# Reading a minibinder's interface with a putative pre-16S rRNA nuclease

The target is a putative pre-16S rRNA nuclease from the Bacteroidota/Chlorobiota group: MRLIGLTDKGRLLGLDIGAKRCGLAWTDRMQMIPSVVGTYSQQGLKAKLLEHVAEEPPPGIAGFVLGWPLQADGSPSTSMHEVVAFDAWLKKTFPAIPIHHQDEFGSSQEAMQWMVESGIPRGKRAQKGAVDSTAAAVILQRYLQQHG

The starting design is a 90-residue minibinder: DDDDDDDRRRRRRRFNGFGGLNFIGKILDDFTEIPRKVLERSKKAAKTVLMIFFNLFEKLLKKSPSPRFRLQLLRVLKLFEKELEELARQ

Here is the predicted structure of the unmutated complex.
Amino acid sequence: MRLIGLTDKGRLLGLDIGAKRCGLAWTDRMQMIPSVVGTYSQQGLKAKLLEHVAEEPPPGIAGFVLGWPLQADGSPSTSMHEVVAFDAWLKKTFPAIPIHHQDEFGSSQEAMQWMVESGIPRGKRAQKGAVDSTAAAVILQRYLQQHG
Amino acid sequence: DDDDDDDRRRRRRRFNGFGGLNFIGKILDDFTEIPRKVLERSKKAAKTVLMIFFNLFEKLLKKSPSPRFRLQLLRVLKLFEKELEELARQ
Repeated sequence: MRLIGLTDKGRLLGLDIGAKRCGLAWTDRMQMIPSVVGTYSQQGLKAKLLEHVAEEPPPGIAGFVLGWPLQADGSPSTSMHEVVAFDAWLKKTFPAIPIHHQDEFGSSQEAMQWMVESGIPRGKRAQKGAVDSTAAAVILQRYLQQHG
Repeated sequence: DDDDDDDRRRRRRRFNGFGGLNFIGKILDDFTEIPRKVLERSKKAAKTVLMIFFNLFEKLLKKSPSPRFRLQLLRVLKLFEKELEELARQ
């Protein structure tokens, strides 16, 4: 095997779960680049995940990276119950797909900073869902940096 | 549906935004779709394909002012460079 390091590892899906809006991001199949996919209600995200998992060609979806909302002192944030419920749904629905919990403290603030650095205008940064989907990409980027 | 319409038009104005990352990701996906039989047919064939992608990412690096974008490109370049070095040792 001559090209060992350049393999189709399957995409990771990054999830930022909130009460009203959830962010979705994914990696390329080599798990190098996080990209924004979209923003959904919880029900909409569940439908999207069912669609993506069913339609992804082999090797399929390699894992979920679920933002884990701990505060700076390690205590759970106010959104923890939403995330725990979503985690349980993922385990029941996709038992063969690993779920990774990624600390998301400050991910919304980092997402805004990333958009500013990328030259995205203020009007675009304020649009509904922009921060949520970018926060999901931040969560993926953090995971890739720690495990890449 | 309506939430994303304005964003599509603006992706083309700034390469160093999220549109640029999407582009790099799609190129990597395209690479994974090249049949291994084609890539591993000969050392020369593999080197040619790897150099095409390496040169593409290197050109993109020269255009990227964003520190975060630059970091992502450097990671991709390092990966392809490592594979080129491994190929040279075979």

The site spans the target's N-terminal loop (Met1 to Asp8), a loop and strand from Asp28 to Val36, and a helical patch around Trp114. All structures and binding changes here are computational predictions, not observations. Every replacement is made in the binder's current lead, initially the starting design.

## 1. Positions 24, 31 and 42

This variant has phenylalanine in place of Ile24, leucine in place of Phe31 and arginine in place of Ser42. Ile24 touches target Ile33, Phe31 touches target Leu6, and Ser42 has no steady partner. Does the binder become less sticky?

Prediction: Yes, far less.

No reliable pose emerges. Reshaping two hydrophobic contacts may spoil the fit, but no single replacement can be blamed.

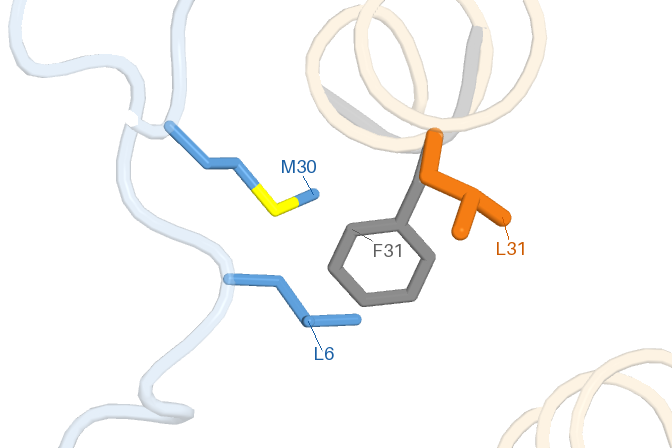
Leucine in place of Phe31 near target Leu6 and Met30, with the old side chain gray, the new one orange and target residues blue. In every panel, a dashed line is a polar contact in that particular model; only those that persist from model to model count as bonds in the text.

## 2. Positions 24, 29 and 80

Next come valine in place of Ile24, proline in place of Asp29 and lysine in place of Phe80. Ile24 meets target Ile33, Asp29 forms a salt bridge with target Arg11, and Phe80 rests on target Leu6. Is this a better binder?

Prediction: No, a much poorer one.

Its placement is uncertain. Proline strains helices and cannot keep the salt bridge, while lysine brings charge to a greasy contact; either could contribute.

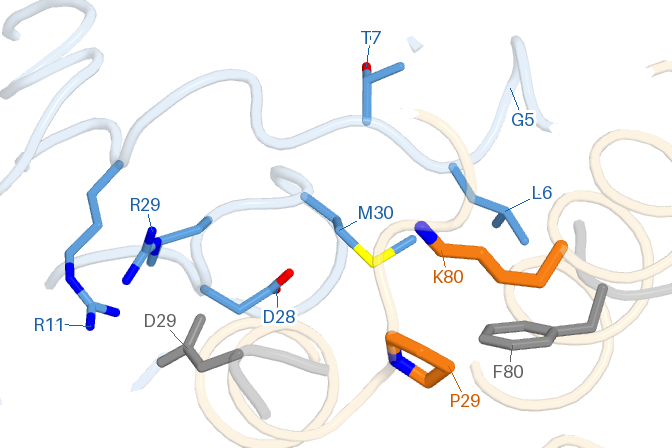
Proline at 29 and lysine at 80, overlaid on the earlier pose near target Leu6, Arg11 and Arg29.

## 3. Position 83

Consider isoleucine in place of Glu83, which lies against target Gly5 and Leu6 and hydrogen-bonds to the Gly5 backbone. Does this enhance affinity, reduce it or leave it alone?

Prediction: It reduces affinity.

Isoleucine touches both residues but cannot make the hydrogen bond. Despite new contacts elsewhere, binder Leu79 and Phe80 lose target Leu6, suggesting that the branched side chain disturbs nearby packing.

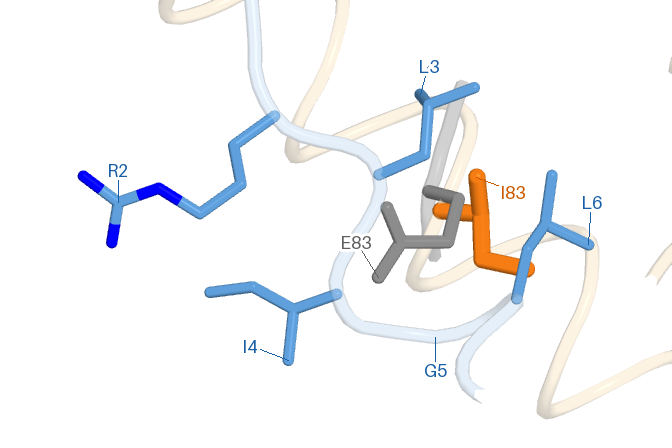
Isoleucine in place of Glu83 beside target Arg2 through Leu6.

## 4. Positions 43, 75 and 90

Take tryptophan in place of Lys43, leucine in place of Arg75 and tyrosine in place of Gln90. Lys43 has no steady partner, Arg75 leans on target Met32, and Gln90 grazes target Met1 and Arg2. Is this worth making for tighter binding?

Prediction: No, it probably binds worse.

Tyr90 settles against target Met1, but Leu75 only brushes Met32 and Trp43 finds no partner. The added hydrophobic surface seems to buy little.

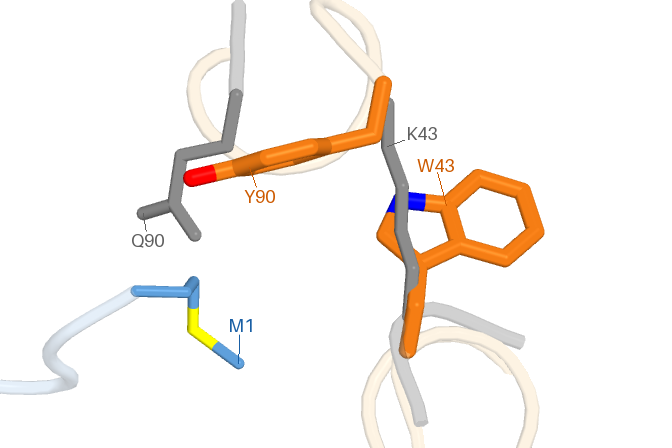
Tyrosine at 90 and tryptophan at 43 with target Met1, the old binder overlaid on the new pose.

## 5. Position 83

Now try glutamine in place of Glu83, the hydrogen-bond partner of target Gly5. A colleague expects weaker binding. Do you agree?

Prediction: Binding is comparable, so the lead stays.

Glutamine keeps only the contact with target Leu6. Neither the charge nor that hydrogen bond appears essential, so isoleucine's cost more likely reflects its shape or greasiness.

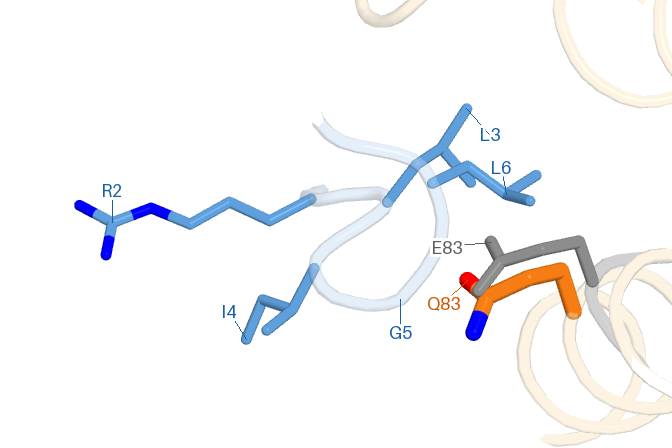
Glutamine in place of Glu83 beside target Arg2 through Leu6.

## 6. Positions 10, 18 and 21

This variant has serine in place of Arg10, isoleucine in place of Phe18 and phenylalanine in place of Leu21. Arg10 has no steady contact. Phe18 touches target Val36, Trp114, Met115, Ile120 and Thr134, while Leu21 touches target Ile33 and Trp114. Keep or toss?

Prediction: Either, as binding is about the same. The lead stays.

These contacts all survive except the one with target Thr134, suggesting that this patch accepts different hydrophobic shapes.

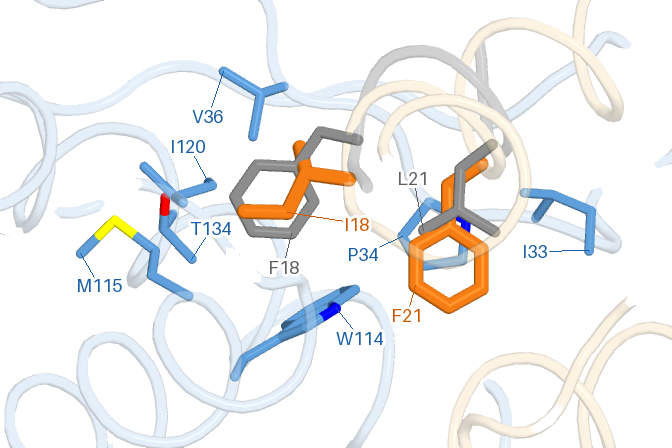
Isoleucine at 18 and phenylalanine at 21 near target Ile33, Trp114 and Met115.

## 7. Position 3

Put asparagine in place of Asp3, a first-helix residue with no steady target contact. Is the binder less sticky?

Prediction: No, about equally sticky, and the lead is unchanged.

Asn3 finds no partner either, which probably explains why the lost charge matters little.

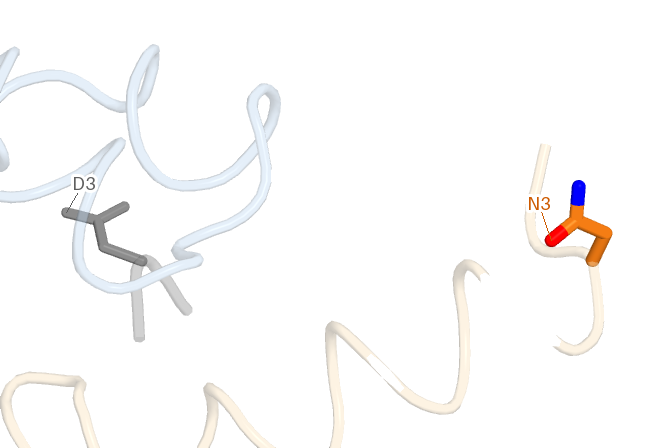
Asparagine in place of Asp3, the old binder overlaid on the new pose, with no target residue close enough to draw.

## 8. Positions 6, 14 and 28

Here we have leucine in place of Asp6, lysine in place of Arg14 and valine in place of Leu28. Only Leu28 has steady partners: target Asp28, Met30 and Met32. Does this beat the current lead?

Prediction: No, it binds far more poorly.

Val28 no longer reaches target Met32, and the other two still lack partners. The shorter reach is a plausible cause, though it is not tested alone.

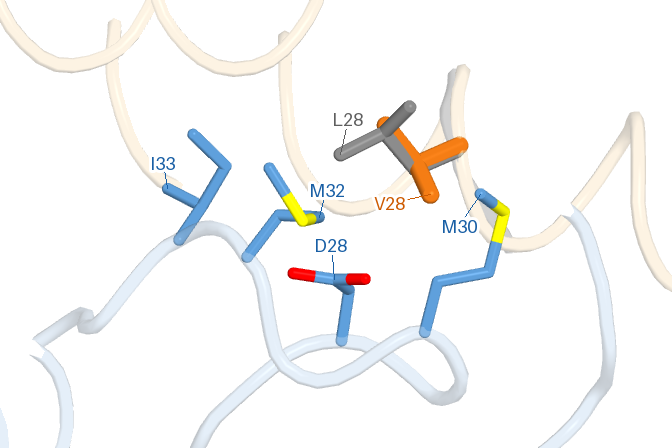
Valine in place of Leu28 near target Asp28, Met30 and Met32.

## 9. Position 32

Consider valine in place of Thr32, which sits against target Asp8 and Met30. Is this affinity-enhancing, reducing or neutral?

Prediction: Affinity-enhancing. This becomes the current lead.

Valine keeps both contacts and adds target Arg29. It trades a hydroxyl for a methyl at nearly the same size, which probably suits the methionine and the hydrocarbon stem of the arginine.

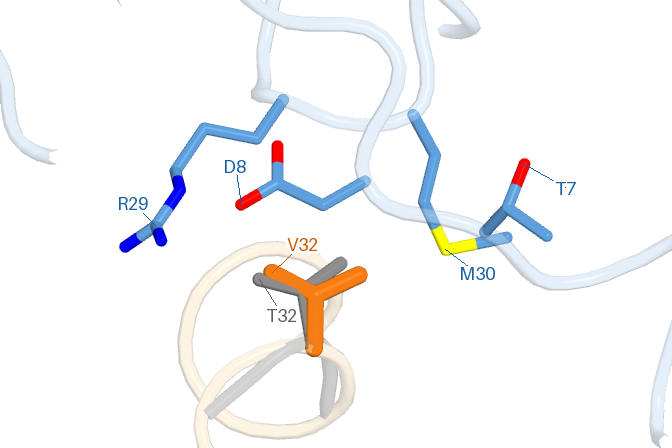
Valine in place of Thr32 near target Asp8, Arg29 and Met30.

## 10. Position 80

This time lysine in place of Phe80 comes alone, removing the ring that rests on target Leu6. Is it worth synthesizing?

Prediction: No, it probably binds far worse.

The binder has no dependable pose. Lysine likely disrupts hydrophobic packing around target Leu6, or within the binder itself, and could suffice to explain variant 2.

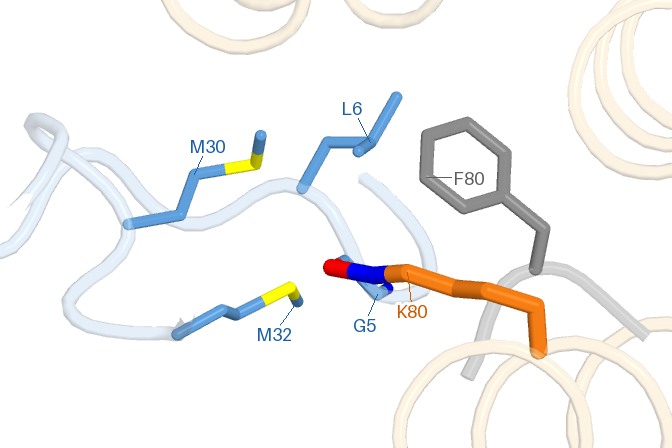
Lysine in place of Phe80 near target Leu6, Met30 and Met32.

## 11. Positions 28, 39 and 83

Take lysine in place of Leu28, lysine in place of Leu39 and asparagine in place of Glu83. Leu28 meets target Asp28, Met30 and Met32, Leu39 meets target Leu3, and Glu83 spans target Leu3, Gly5 and Leu6. Would a colleague be justified in expecting poorer binding?

Prediction: Yes, much poorer.

The complex cannot be modelled with confidence. Charging two hydrophobic contacts is a likely cause, though asparagine may contribute too.

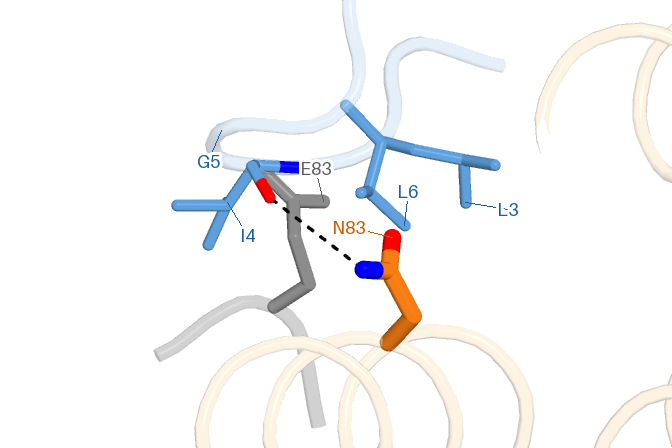
Asparagine in place of Glu83 beside target Leu3 through Leu6.

## 12. Positions 17, 68 and 75

Next are leucine in place of Gly17, leucine in place of Arg68 and lysine in place of Arg75. Gly17 skims target Ser118. Arg68 forms salt bridges with target Glu110 and Glu117, hydrogen-bonds to Gln141 and touches Trp114. Arg75 lies on target Met32 and hydrogen-bonds to its backbone. Keep or toss?

Prediction: Keep, as binding improves. All three enter the current lead.

Leu17 rests on target Ser118, Leu68 retains only Trp114, and Lys75 grazes Met32 and Gln141. Binder Phe18 and Leu21 lose target Trp114. These contacts hardly explain the gain; perhaps leucine steadies the helix better than glycine, and exposed salt bridges are worth little.

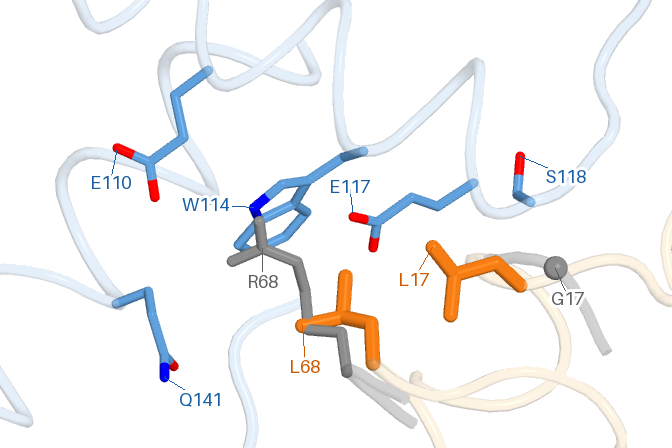
Leucines in place of Arg68 and Gly17 near target Trp114, Glu117 and Ser118.

## 13. Position 39

Try alanine in place of Leu39, which lies against target Leu3. Does the binder lose stickiness?

Prediction: Yes, a great deal.

Alanine only brushes target Met1. Binder Val32 loses target Arg29, binder Val76 loses target Met32, and binder Glu33 nears the like-charged target Asp8. Leucine's bulk apparently helps seat the wider interface.

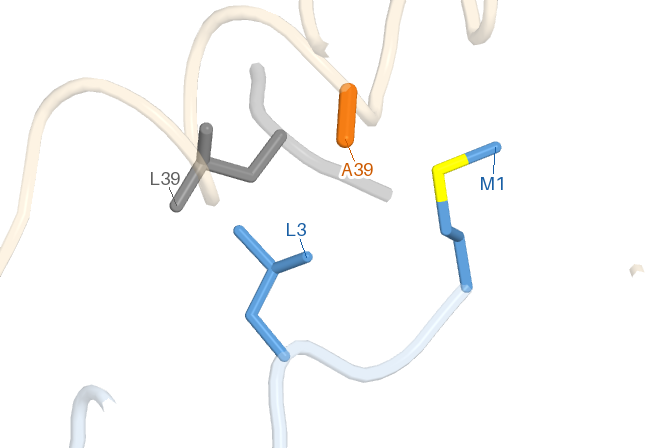
Alanine in place of Leu39 near target Met1 and Leu3.

## 14. Position 79

Consider phenylalanine in place of Leu79, which touches target Gly5, Leu6 and Met32. Is this the better binder?

Prediction: No, the two are on par, and the lead stays.

The ring adds target Met30, but binder Phe80 and Glu83 lose their packing against target Leu6. Gains and losses may cancel.

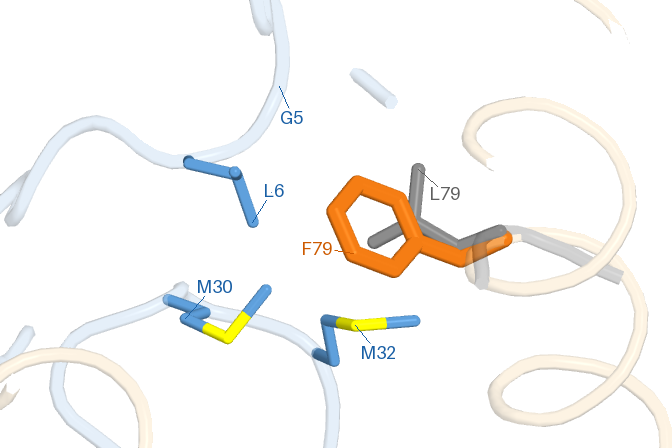
Phenylalanine in place of Leu79 near target Gly5, Leu6, Met30 and Met32.

## 15. Position 28

Now put arginine in place of Leu28, beside target Asp28, Met30 and Met32. How would you classify the effect on affinity?

Prediction: Strongly affinity-reducing.

No convincing pose is found, despite the nearby acid. Together with the valine and lysine variants, this suggests that the methionines need an uncharged partner with leucine's reach.

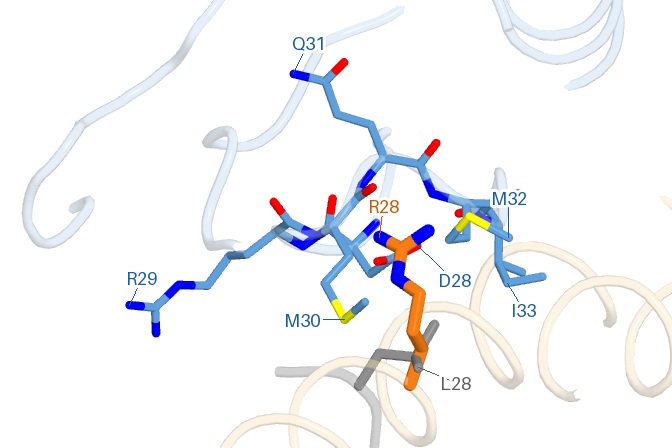
Arginine in place of Leu28, overlaid on the earlier pose beside target Asp28 through Ile33.

## 16. Positions 12, 29 and 72

This variant has leucine in place of Arg12, phenylalanine in place of Asp29 and arginine in place of Gln72. Arg12 grazes target Gly119. Asp29 pairs with target Arg11 and hydrogen-bonds to the Arg29 backbone. Gln72 touches target Ile33 and hydrogen-bonds to Gln141. Is it worth making?

Prediction: No, binding probably worsens greatly.

The pose becomes unreliable. Losing Asp29's polar contacts may matter, as in variant 2, but neither variant isolates it.

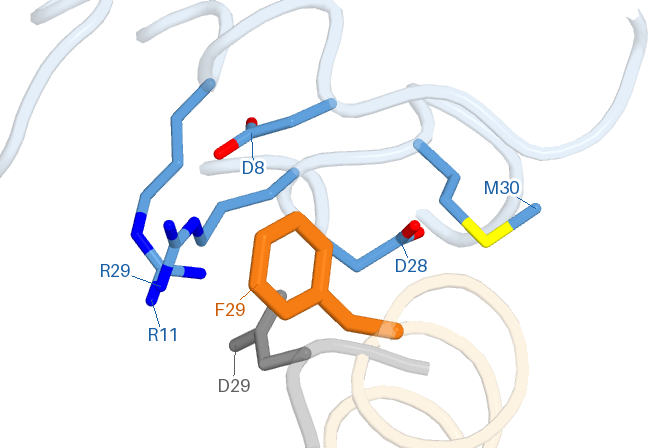
Phenylalanine in place of Asp29, overlaid on the earlier pose near target Arg11, Asp28 and Arg29.

## 17. Positions 18, 21 and 22

Take leucine in place of Phe18, glutamine in place of Leu21 and lysine in place of Asn22. Phe18 touches target Val36, Met115, Ile120 and Thr134, Leu21 touches target Ile33, and Asn22 skims target Trp26 and Ser35. Your colleague expects poorer binding. Do you?

Prediction: It binds more strongly, and becomes the current lead.

Leu18 meets target Met115 and Ser118, hydrogen-bonding to the serine through its own backbone. Gln21 touches target Ile33 and Ser35, and Lys22 reaches target Val36. Binder Asn16 gains a hydrogen bond to the target Ser118 backbone as binder Leu17 leaves that residue. The segment seems to settle into a more polar fit, with no single replacement clearly responsible.

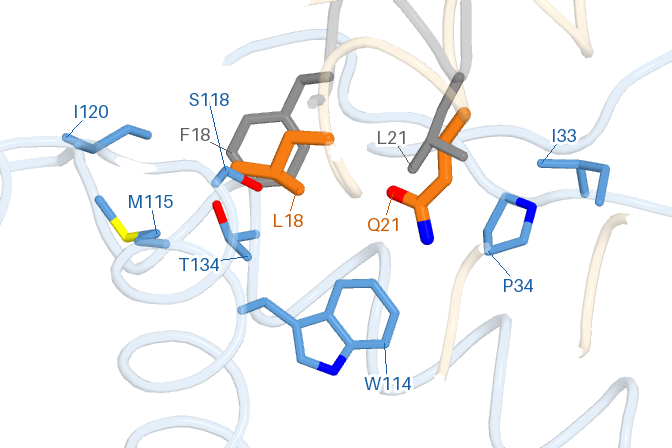
Leucine at 18 and glutamine at 21 near target Ile33, Met115 and Ser118.

## 18. Positions 16, 35 and 83

Here are serine in place of Asn16, methionine in place of Pro35 and isoleucine in place of Glu83. Asn16 and Glu83 hydrogen-bond to the target backbone at Ser118 and Gly5 respectively, while Pro35 has no steady partner. Keep or toss?

Prediction: Either, as binding is essentially unaffected. The lead stays.

Both hydrogen bonds disappear, but Met35 reaches target Leu6, and binder Leu18 gains target Trp114 and Thr134. The new packing may offset the cost isoleucine carries in variant 3.

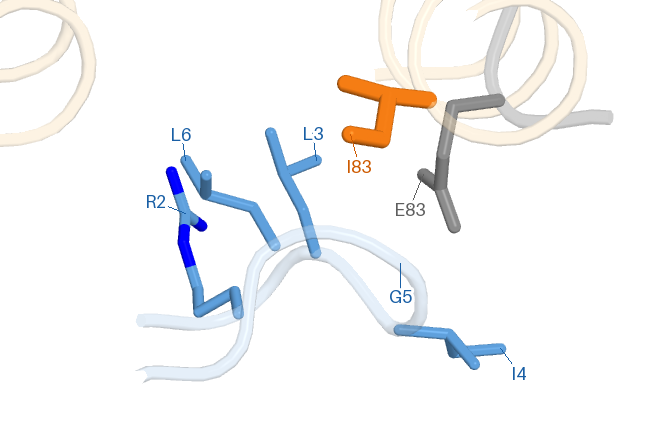
Isoleucine in place of Glu83 beside target Arg2 through Leu6.

## 19. Position 79

Try arginine in place of Leu79, against target Gly5, Leu6 and Met32. Does the binder become less sticky?

Prediction: No, about equally sticky, so the lead stays.

Arginine keeps those contacts and hydrogen-bonds to the target Gly5 backbone. Like leucine and phenylalanine, its long stem offers hydrocarbon surface, which may be what this position needs.

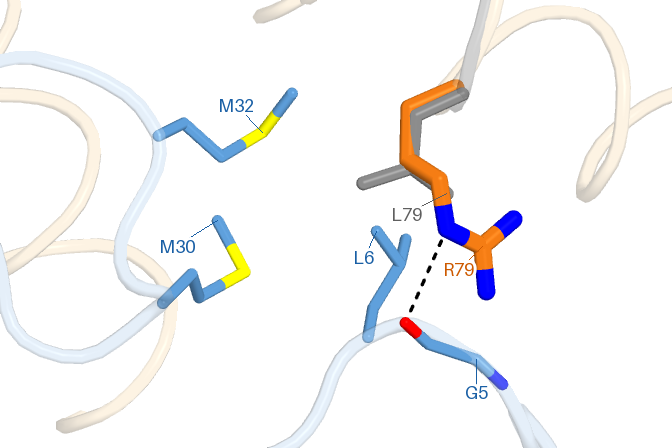
Arginine in place of Leu79 near target Gly5, Leu6, Met30 and Met32.

## What this target wants

Variant 17 is the best design, predicted to bind far better than the start, with a confidently modelled interface. It carries the replacements from variants 9, 12 and 17: DDDDDDDRRRRRRRFNLLGGQKFIGKILDDFVEIPRKVLERSKKAAKTVLMIFFNLFEKLLKKSPSPLFRLQLLKVLKLFEKELEELARQ

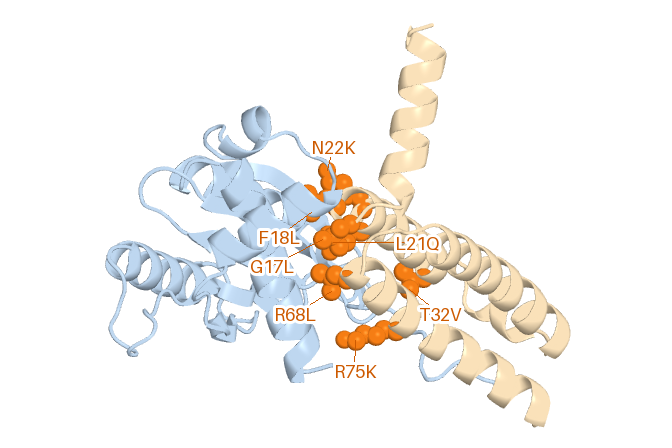
The final complex, target pale blue and binder pale orange, with side chains that differ from the start shown as orange spheres.

The predictions favor hydrophobic anchors on the binder: Leu28 against target Met30 and Met32, Leu39 against target Leu3, and Phe80 against target Leu6. Valine is preferred to threonine at binder position 32. Binder Asp29, paired with target Arg11, seems worth keeping, though it is never changed alone.

Near the target's Trp114 helix and Ile33 strand, the favored binder residues come as sets: Leu17, Leu68 and Lys75, then Leu18, Gln21 and Lys22. Binder position 79 accepts leucine, phenylalanine or arginine, while 83 suits glutamate or glutamine.

The predictions argue against positive charge at binder positions 28 and 80, shrinking Leu39, and isoleucine alone at 83.